# Nanobody substitutions against a carboxymuconolactone decarboxylase family protein

A binder at this site must cover a largely helical surface on which acidic and basic side chains lie close to aromatic and aliphatic ones. Burying the nonpolar groups can be favorable, but each charge buried with them loses water and needs a new partner. The target is a carboxymuconolactone decarboxylase family protein from Salinimicrobium, and the binder is a 126-residue nanobody (VHH). All complexes described here are computed models, and all binding outcomes are predictions drawn from them rather than measurements.

Target sequence: MEEKIQHSKFTLCAIKGIQELDNCLDHCTIERSLLELIKLRASQIYDCEQCREMHTREARTTGYTLQRLFALKNWRESDEFNDREKAALAWTEAITSSSRQAAVDILHDDIRKIFDEQELVAITMAVTTVDSWSRLSLTVRSFEDLADVGE

Starting nanobody: QVQLVESGGGLVQAGGSLRLSCAASGRTSSLYAMGWFRQAQGKEREFVATINLRDGGTYYTNSVKGRFTISRDDATNTVYLQMNSLKPEDTAIYYCAAAKYRFYFGPSIAELYDYWGQGTQVTVSS

Predicted structure:
């Protein structure tokens, strides 16, 4: 029963819709390495295991070392991240905060000194796509029928 | 647009080997993954193997682990499926498939692959 779960047409449509949101980020000017760092931080905040594994691998393909990624949970205290990276991480945490309006109000003017409007929309969309994947993964169960061989 | 052309299918005795090739042409730099599905007579298409083109990771369905190996030649944009220790139940049409977007739910969902070849027949006789 569990081995032959078939996704409905609507479920596949929803998955493709979230993929298209993610695809919009291919049209922004923000470097892929920063987008993957943002997505990994969002994956930690939403506590999505699949998302964390995915975005750790993706961030590494853009040049981040495991040492740098290990520091991500404590990025404020770390010397591993530059001002641009720290600004993006600060915004990520502000828009995911339980007090997000207050956090955004405090941070907005300083963030706009580093990122223009289009860049800030892209950072926000990167977080939004991870949020969407995280929520969908709680609802859509796929059984694991794969094992990794030859990695 | 991407076009996929399979080759290397045929008739082989049980225990034998075949190597399938899938040549990709067009905008191949946009691809996230390439892989293989198969469809036996009267059955639904099933996942066989996929290679992630960004990090080289490989994934296999359980029934082919240890017998099949997927690989890529970056110079020719070609993906190979080496099939060893073939069994009659491996008889199927084998389709090459390619995806533009990363897989959040794993590589086994056929509907998430954007490009498909026309298929090549593999027949394993006892």
């Amino acid at each position: 029963m569990e081995e032959k779960i078939q996704h409905s047409k609507f479920t596949l449509c929803a998955i493709k819709g979230i993929q298209e949101l993610d695809n919009c980020l291919d049209h922004c000017t923000i470097e892929r390495s920063l987008l993957e760092l943002i997505k990994l931080r969002a994956s930690q905040i939403y506590d999505c295991e699949q998302c964390r594994e995915m975005h750790t691998r993706e961030a590494r393909t853009t040049g981040y070392t495991l040492q740098r990624l290990f520091a991500l949970k404590n990025w404020r205290e770390s010397d591993e991240f530059n001002d641009r990276e720290k600004a993006a991480l600060a915004w990520t945490e502000a828009i995911t905060s339980s007090s997000r309006q207050a956090a955004v109000d405090i941070l907005h003017d300083d963030i706009r000194k580093i990122f223009d409007e289009q860049e800030l929309v892209a950072i926000t969309m990167a977080v939004t796509t991870v949020d969407s994947w995280s929520r969908l993964s709680l609802t859509v169960r796929s059984f694991e029928d794969l094992a990794d061989v030859g990695e | 647009q991407v076009q996929l052309v399979e080759s290397g299918g045929g008739l082989v005795q049980a225990g034998g080997s075949l190597r399938l090739s899938c040549a990709a042409s067009g905008r191949t730099s946009s691809l996230y993954a390439m892989g293989w599905f198969r469809q036996a007579q009267g059955k639904e298409r099933e996942f066989v193997a996929t290679i992630n083109l960004r990090d080289g990771g490989t994934y296999y369905t359980n029934s082919v682990k240890g017998r099949f190996t997927i690989s890529r030649d970056d110079a020719t944009n070609t993906v190979y499926l080496q099939m060893n220790s073939l069994k009659p139940e491996d008889t199927a049409i084998y389709y090459c498939a390619a995806a533009k977007y990363r897989f959040y739910f794993g590589p086994s969902i056929a509907e998430l692959y954007d490009y498909w070849g026309q298929g090549t027949q593999v027949t394993v006789s006892s």

Numbering is sequential along each chain and follows no antibody scheme. Each mutant is built on and compared with the working design, the best one up to that point.

## Mutant 1: F105R

Phe105, in the nanobody's CDR3, lies against target Ile15, Trp133, Leu136 and Ser137. The predicted effect of replacing it with arginine is strongly negative. The mutant cannot be placed reliably on the target, probably because this mostly nonpolar patch offers little to compensate for burying a charge.

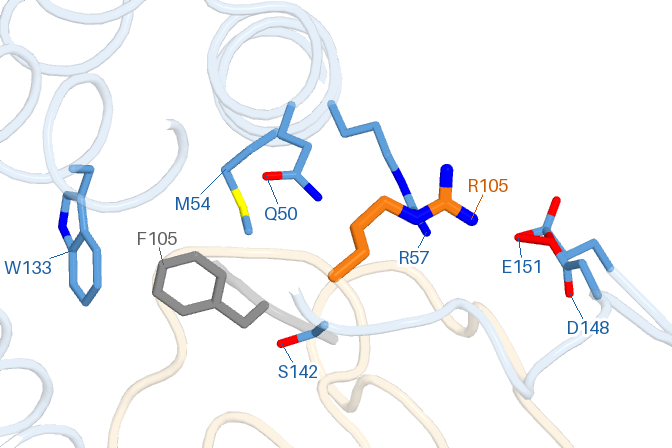
F105R overlaid on the earlier pose near target Gln50, Met54 and Trp133, with the old side chain in gray, the new one in orange and target residues in blue. Throughout, dashed lines are the polar contacts of just the one model drawn; some don't hold up in repeat predictions, and the text doesn't count them.

## Mutant 2: R54S, Y104F, E111R

CDR2 Arg54 forms a salt bridge with target Glu58 but lies near target Arg32. In CDR3, Tyr104 contacts target Met54 and Trp133 and hydrogen-bonds to His55, while Glu111 touches target Leu12 and has a backbone hydrogen bond with Lys16. The mutant underperforms in silico by a wide margin. No dependable pose emerges. Removing the tyrosine hydroxyl or bringing arginine near target Lys16 could contribute, but neither change is isolated.

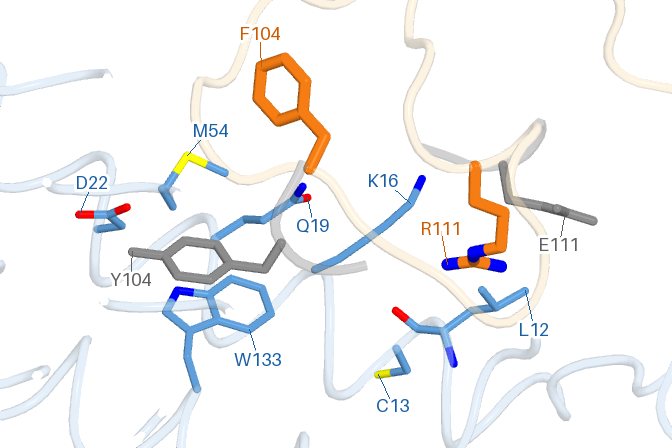
Y104F and E111R overlaid on the earlier pose, with target Leu12, Lys16, Met54 and Trp133.

## Mutant 3: T58V

Thr58 in CDR2 only grazes target Asp148, Val149 and Gly150. The predicted effect of valine is neutral, and the substitution is not kept. The similarly shaped valine grazes the same residues, suggesting that the hydroxyl matters little here.

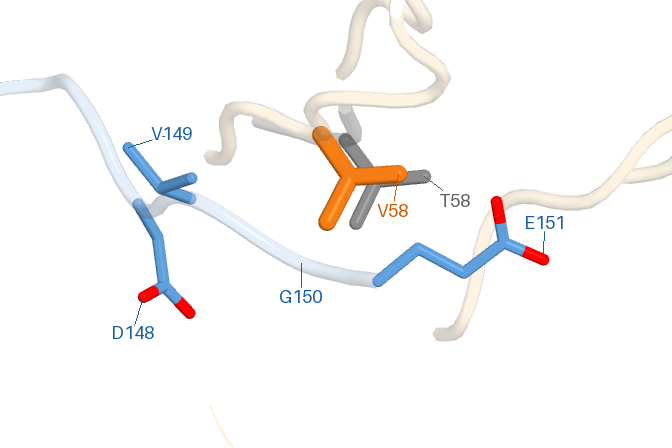
T58V beside target Asp148, Val149 and Gly150.

## Mutant 4: R54Y, R102K, P107E

Nanobody Arg54 pairs with target Glu58, and CDR3 Pro107 has no consistent partner. CDR3 Arg102 forms salt bridges with target Asp22 and Glu36 and hydrogen-bonds to His55. This combination underperforms in silico. Its pose is uncertain. Lysine may span separate carboxylates less well than arginine's broad guanidinium group, although either other substitution could be responsible.

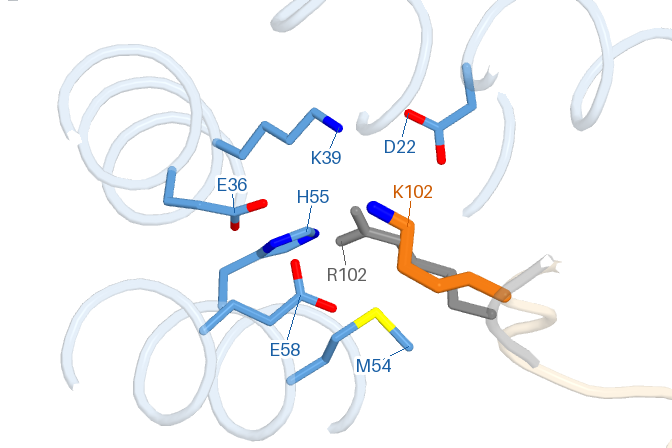
R102K among target Asp22, Glu36, Lys39, His55 and Glu58.

## Mutant 5: R54Y, Y101M, I109N

Along with the Arg54 salt bridge, this mutant alters two CDR3 contacts. Tyr101 rests on target Gln19 and Asn23 and hydrogen-bonds to Glu20, and Ile109 touches target His7. The predicted effect is negative and large. Without a trustworthy pose the cause is open, though methionine cannot reproduce the tyrosine's ring or hydroxyl and asparagine offers less nonpolar surface than isoleucine.

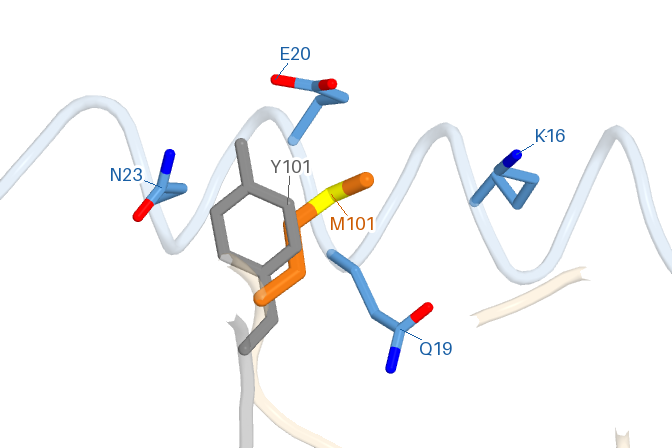
Y101M near target Gln19, Glu20 and Asn23.

## Mutant 6: Y32K

Tyr32 in CDR1 hydrogen-bonds to target Glu58. The lysine mutant outperforms the starting nanobody in silico and becomes the working design. Lys32 reaches different partners, making a hydrogen bond to target Asn23 and a salt bridge with Asp26, which nanobody Arg54 now also engages. A flexible cation probably suits this acidic edge well enough to offset the hydrogen bonds lost at nanobody Tyr59 and Glu111.

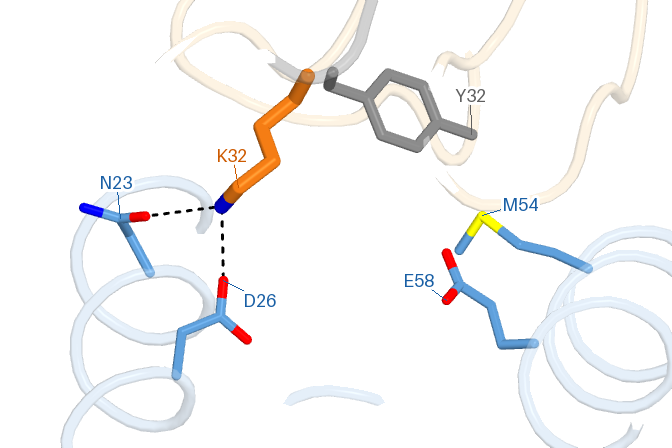
Y32K with target Asn23, Asp26 and Glu58.

## Mutant 7: N52L

CDR2 Asn52 makes only glancing contact with target Met54 and Glu58. Leucine performs about equally in silico and is not adopted. It brushes target Met54 and Arg57, apparently burying too little surface to matter, and contacts gained elsewhere bring no net advantage.

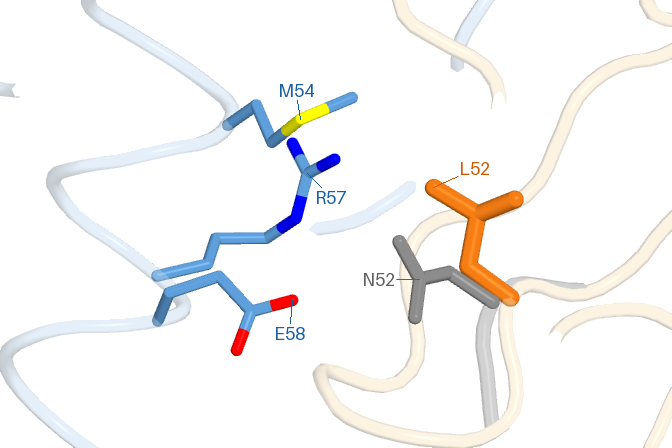
N52L near target Met54, Arg57 and Glu58.

## Mutant 8: T58Y, Y59Q, Y104W

In the working design, CDR2 Thr58 makes main-chain hydrogen bonds with target Val149 and Gly150, and Tyr59 skims target Arg57, Ala147 and Asp148. Nanobody Tyr104 sits among target Cys51, Met54, His55 and Trp133, hydrogen-bonded to His55. The predicted effect is negative. Tyr58 loses the main-chain pairing and Gln59 makes only faint contacts. Trp104 extends to target Asp22 and Thr129 and gains a backbone hydrogen bond with Gln50, but gives up the bond to His55. The lost hydrogen bonds may outweigh the added bulk.

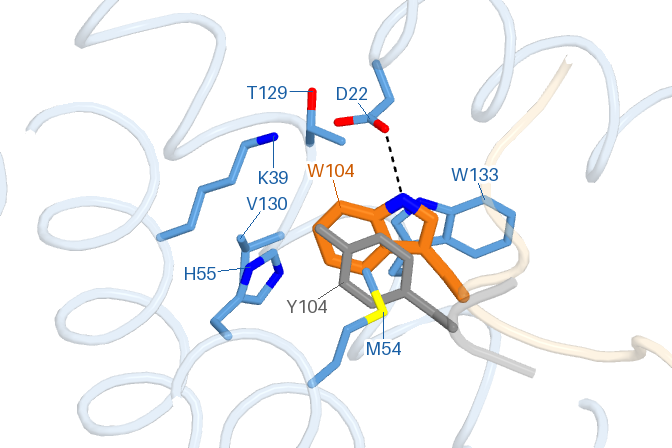
Y104W with target Asp22, Met54, His55, Thr129 and Trp133.

## Mutant 9: N52L, R54G, D55S

All three positions lie in CDR2. Asn52 is marginal to the interface, Arg54 pairs with target Asp26, Glu36 and Glu58, and Asp55 pairs with target Arg57 while sitting near Glu58. The mutant underperforms the working design in silico. Leu52 finds no steady partner, Gly54 hardly reaches the target, and Ser55 simply leans on target Arg57. The loop's salt bridges disappear, as do the bonds from nanobody Lys32 to target Asn23 and from Arg102 to target Glu58. These losses may not be compensated in this combination, but no single substitution can be blamed.

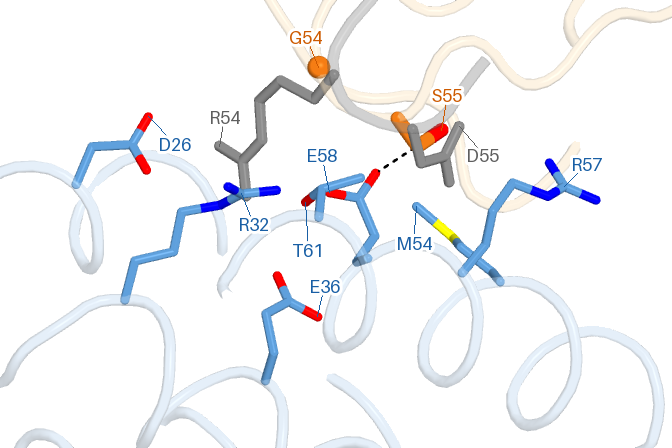
R54G and D55S near target Asp26, Arg32, Arg57 and Glu58.

## Mutant 10: A33S, G57I, P107V

CDR1 Ala33 and CDR3 Pro107 have no stable target contacts, and CDR2 Gly57 just reaches target Arg57. In silico, the mutant is on a par with the working design, which is retained. Ile57 now lies against target Arg57, Val107 grazes target Val149, and Ser33 remains unengaged. The pose shifts, and gains seem to be balanced by losses such as the contact between nanobody Phe105 and target Phe143.

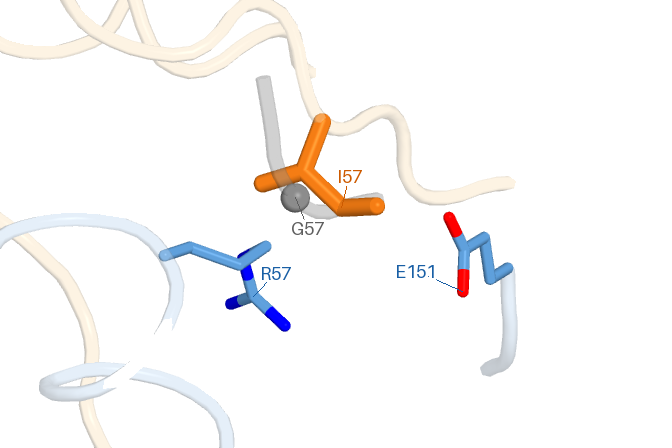
G57I with target Arg57 and Glu151.

## Mutant 11: L112F

Leu112 in CDR3 rests on target Ile15 and Lys16. Phenylalanine has a negative predicted effect. The ring keeps both contacts and adds target Leu12, so the local contacts do not explain the result. CDR2 loses contact at Arg54 and Asp55, hinting that the larger side chain disturbs the overall fit.

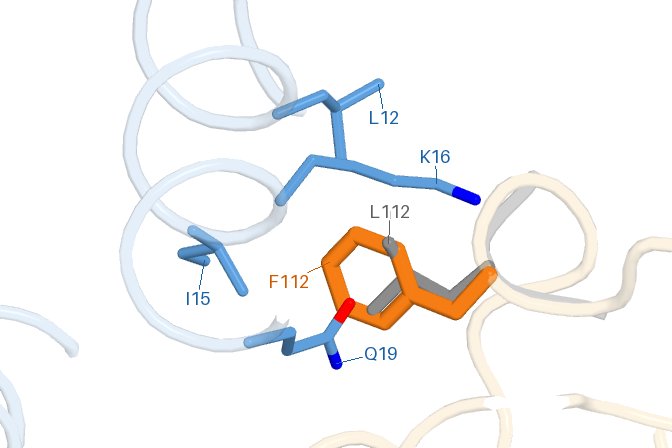
L112F against target Leu12, Ile15 and Lys16.

## Mutant 12: D55S, G57I, G106T

CDR2 Asp55 lies between an attractive target Arg57 and a repulsive target Glu58. Nanobody Gly57 and CDR3 Gly106 are at the limit of contact with target Arg57 and Phe143, respectively. The predicted effect is positive, and all three substitutions enter the working design. Ser55 makes a backbone hydrogen bond with target Arg57, Ile57 covers target Glu53, Met54 and Arg57, and Thr106 meets target Ile15 and Phe143. Filling the space beside two glycines while removing a repulsion plausibly helps, although the credit cannot be divided.

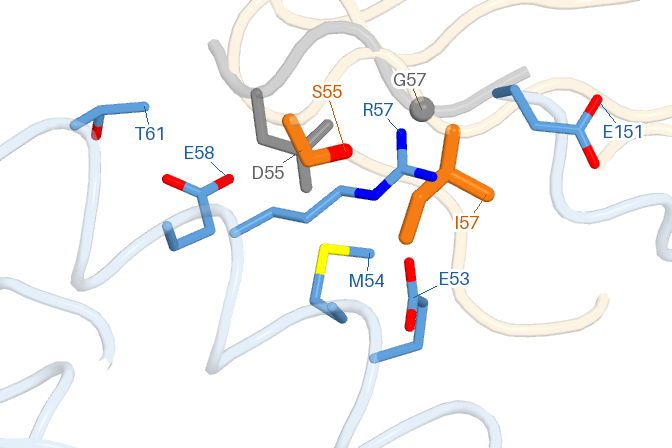
D55S and G57I along target Glu53, Met54, Arg57 and Glu58.

## Mutant 13: R54G, A99S, D114H

Nanobody Arg54 still pairs with target Glu58 while pressing against the like-charged target Arg32. Ala99 and Asp114 in CDR3 have no persistent target contacts. The mutant outperforms in silico and is carried forward whole. Gly54 only skims target Glu58 and Thr61, and Ser99 and His114 remain unengaged. New backbone hydrogen bonds link nanobody Ser55 to target Glu58 and nanobody Arg102 to target Gln19. Relief of repulsion may contribute, as may indirect effects of the CDR3 changes. Mutant 9 also carries R54G and D55S, so their value appears to depend on the accompanying residues.

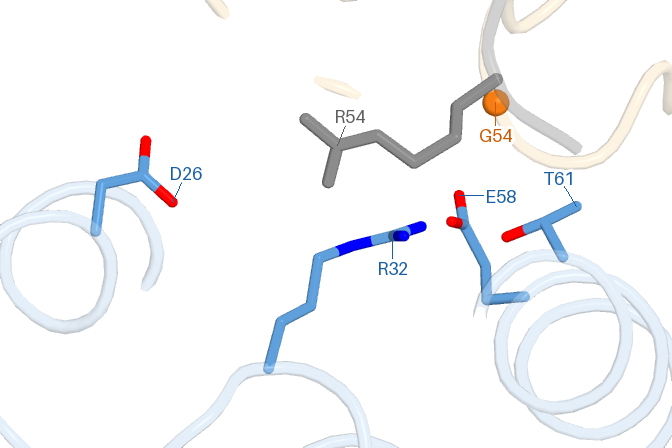
R54G near target Asp26, Arg32, Glu58 and Thr61.

## Mutant 14: S108T

CDR3 Ser108 lightly touches target Leu146. Threonine leaves the prediction essentially unchanged and is set aside. It contacts target Glu144 in a shifted pose, a gain perhaps canceled as nanobody Thr58 and Tyr59 lose contacts with the target's C-terminal segment.

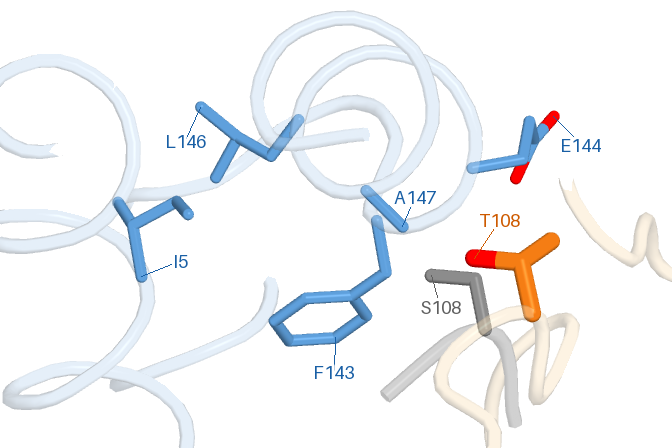
S108T beside target Phe143, Glu144 and Leu146.

## Mutant 15: S55T, F105N, S108L

CDR2 Ser55 makes backbone hydrogen bonds with target Arg57 and Glu58, and CDR3 Ser108 skims target Leu146. Nanobody Phe105 is now surrounded by target Cys48, Gln50, Cys51, Trp133, Ser137 and Phe143. The mutant underperforms sharply in silico. Thr55 loses the backbone bonds, while Leu108 settles against target Leu146. Asn105 hydrogen-bonds to target Gln50 and Ser137 but leaves Trp133 and the cysteines. Together with F105R, this suggests that polar groups replace the phenyl ring poorly, though the CDR2 losses may also count.

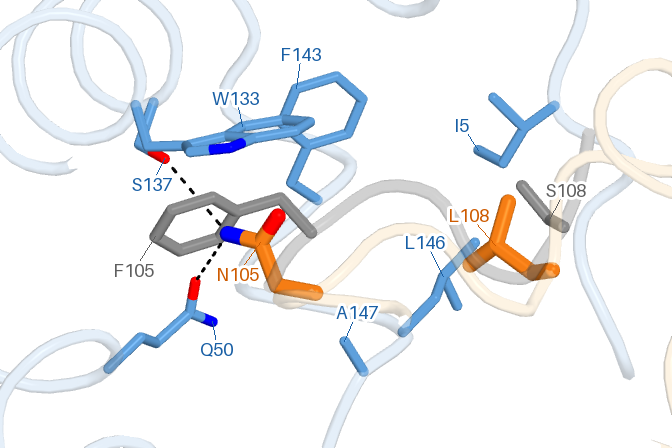
F105N and S108L with target Gln50, Trp133, Ser137, Phe143 and Leu146.

## Mutant 16: I109Y

Ile109 in CDR3 contacts target His7. The predicted effect of tyrosine is negligible, so isoleucine stays. The ring also reaches target Leu12, but the pose moves and nanobody Thr58 and Tyr60 lose main-chain bonds with target Asp148 and Leu146. One set of contacts appears to be traded for another.

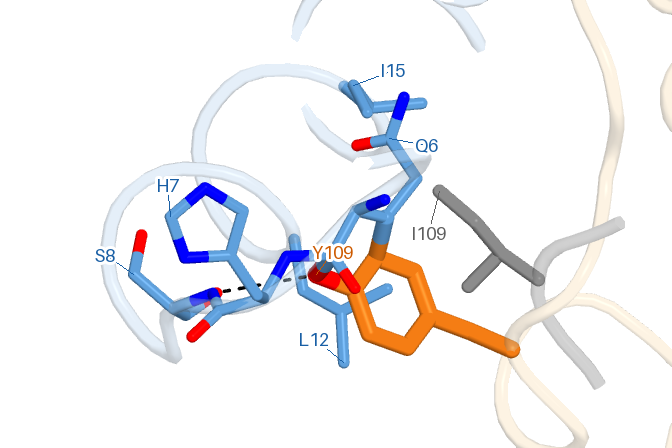
I109Y near target His7, Leu12 and Ile15.

## Mutant 17: Y104H, F105Y, E111W

In CDR3, Tyr104 hydrogen-bonds to target His55, Phe105 occupies the pocket by target Trp133 and Phe143, and Glu111 touches target Leu12. The combination has a negative predicted effect. In a shifted pose, His104 bonds to target Glu58, and Tyr105 takes over the bond to target His55 while leaving Phe143. Trp111 spreads over target Leu12, Cys13 and Lys16. Displacement of the aromatic pair, with hydrogen bonds lost at nanobody Lys32 and Ser55, may explain the decline.

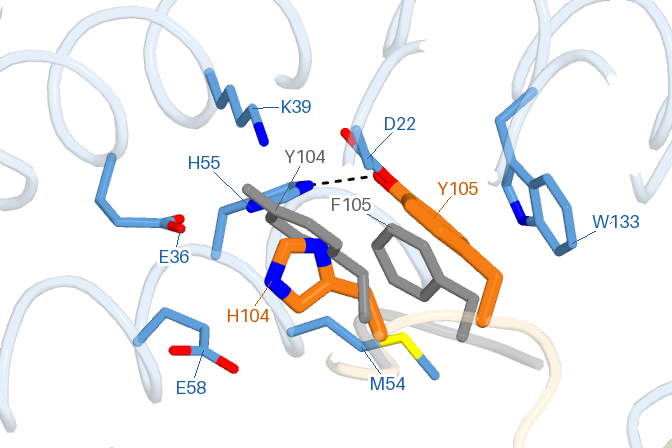
Y104H and F105Y, with the earlier nanobody overlaid on the new pose, near target Met54, His55, Glu58 and Trp133.

## The final design and what the predictions favor

Mutant 13 is the best design overall, carrying Y32K, R54G, D55S, G57I, A99S, G106T and D114H. It far outperforms the starting nanobody in silico, although its modeled interface is only moderately confident.

Final nanobody: QVQLVESGGGLVQAGGSLRLSCAASGRTSSLKAMGWFRQAQGKEREFVATINLGSGITYYTNSVKGRFTISRDDATNTVYLQMNSLKPEDTAIYYCAASKYRFYFTPSIAELYHYWGQGTQVTVSS

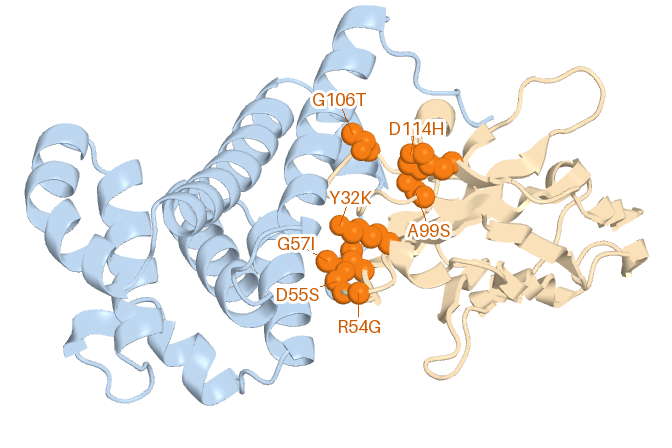
The final complex, with the target in pale blue, the nanobody in pale orange and side chains that differ from the start as orange spheres.

The predictions favor a CDR3 that places a nonpolar ring, Phe105, by target Trp133 and Phe143, with Tyr104 hydrogen-bonded to target His55. Cations suit the acidic patches, with Lys32 at target Asp26 and Arg102 among target Asp22, Glu36 and Glu58. Nanobody Tyr101 meets target Gln19, Glu20 and Asn23, and Leu112 and Thr106 cover target Ile15. Support is most direct for Lys32, Phe105 and Leu112, the positions where a lone substitution changes the outcome.

Where the target mixes charges, around Arg32, Arg57 and Glu58, the best model uses uncharged CDR2 residues: small Gly54 and Ser55 beside aliphatic Ile57. Nanobody Thr58 and framework Tyr60 hold the target's C-terminal segment through main-chain hydrogen bonds. The predictions argue against charge, and more tentatively other polar groups, at nanobody position 105, and against a phenyl ring at 112. Added bulk at 108 or 109 brings no predicted gain, and in both cases the new contacts come with a shifted pose and fewer bonds to that C-terminal segment.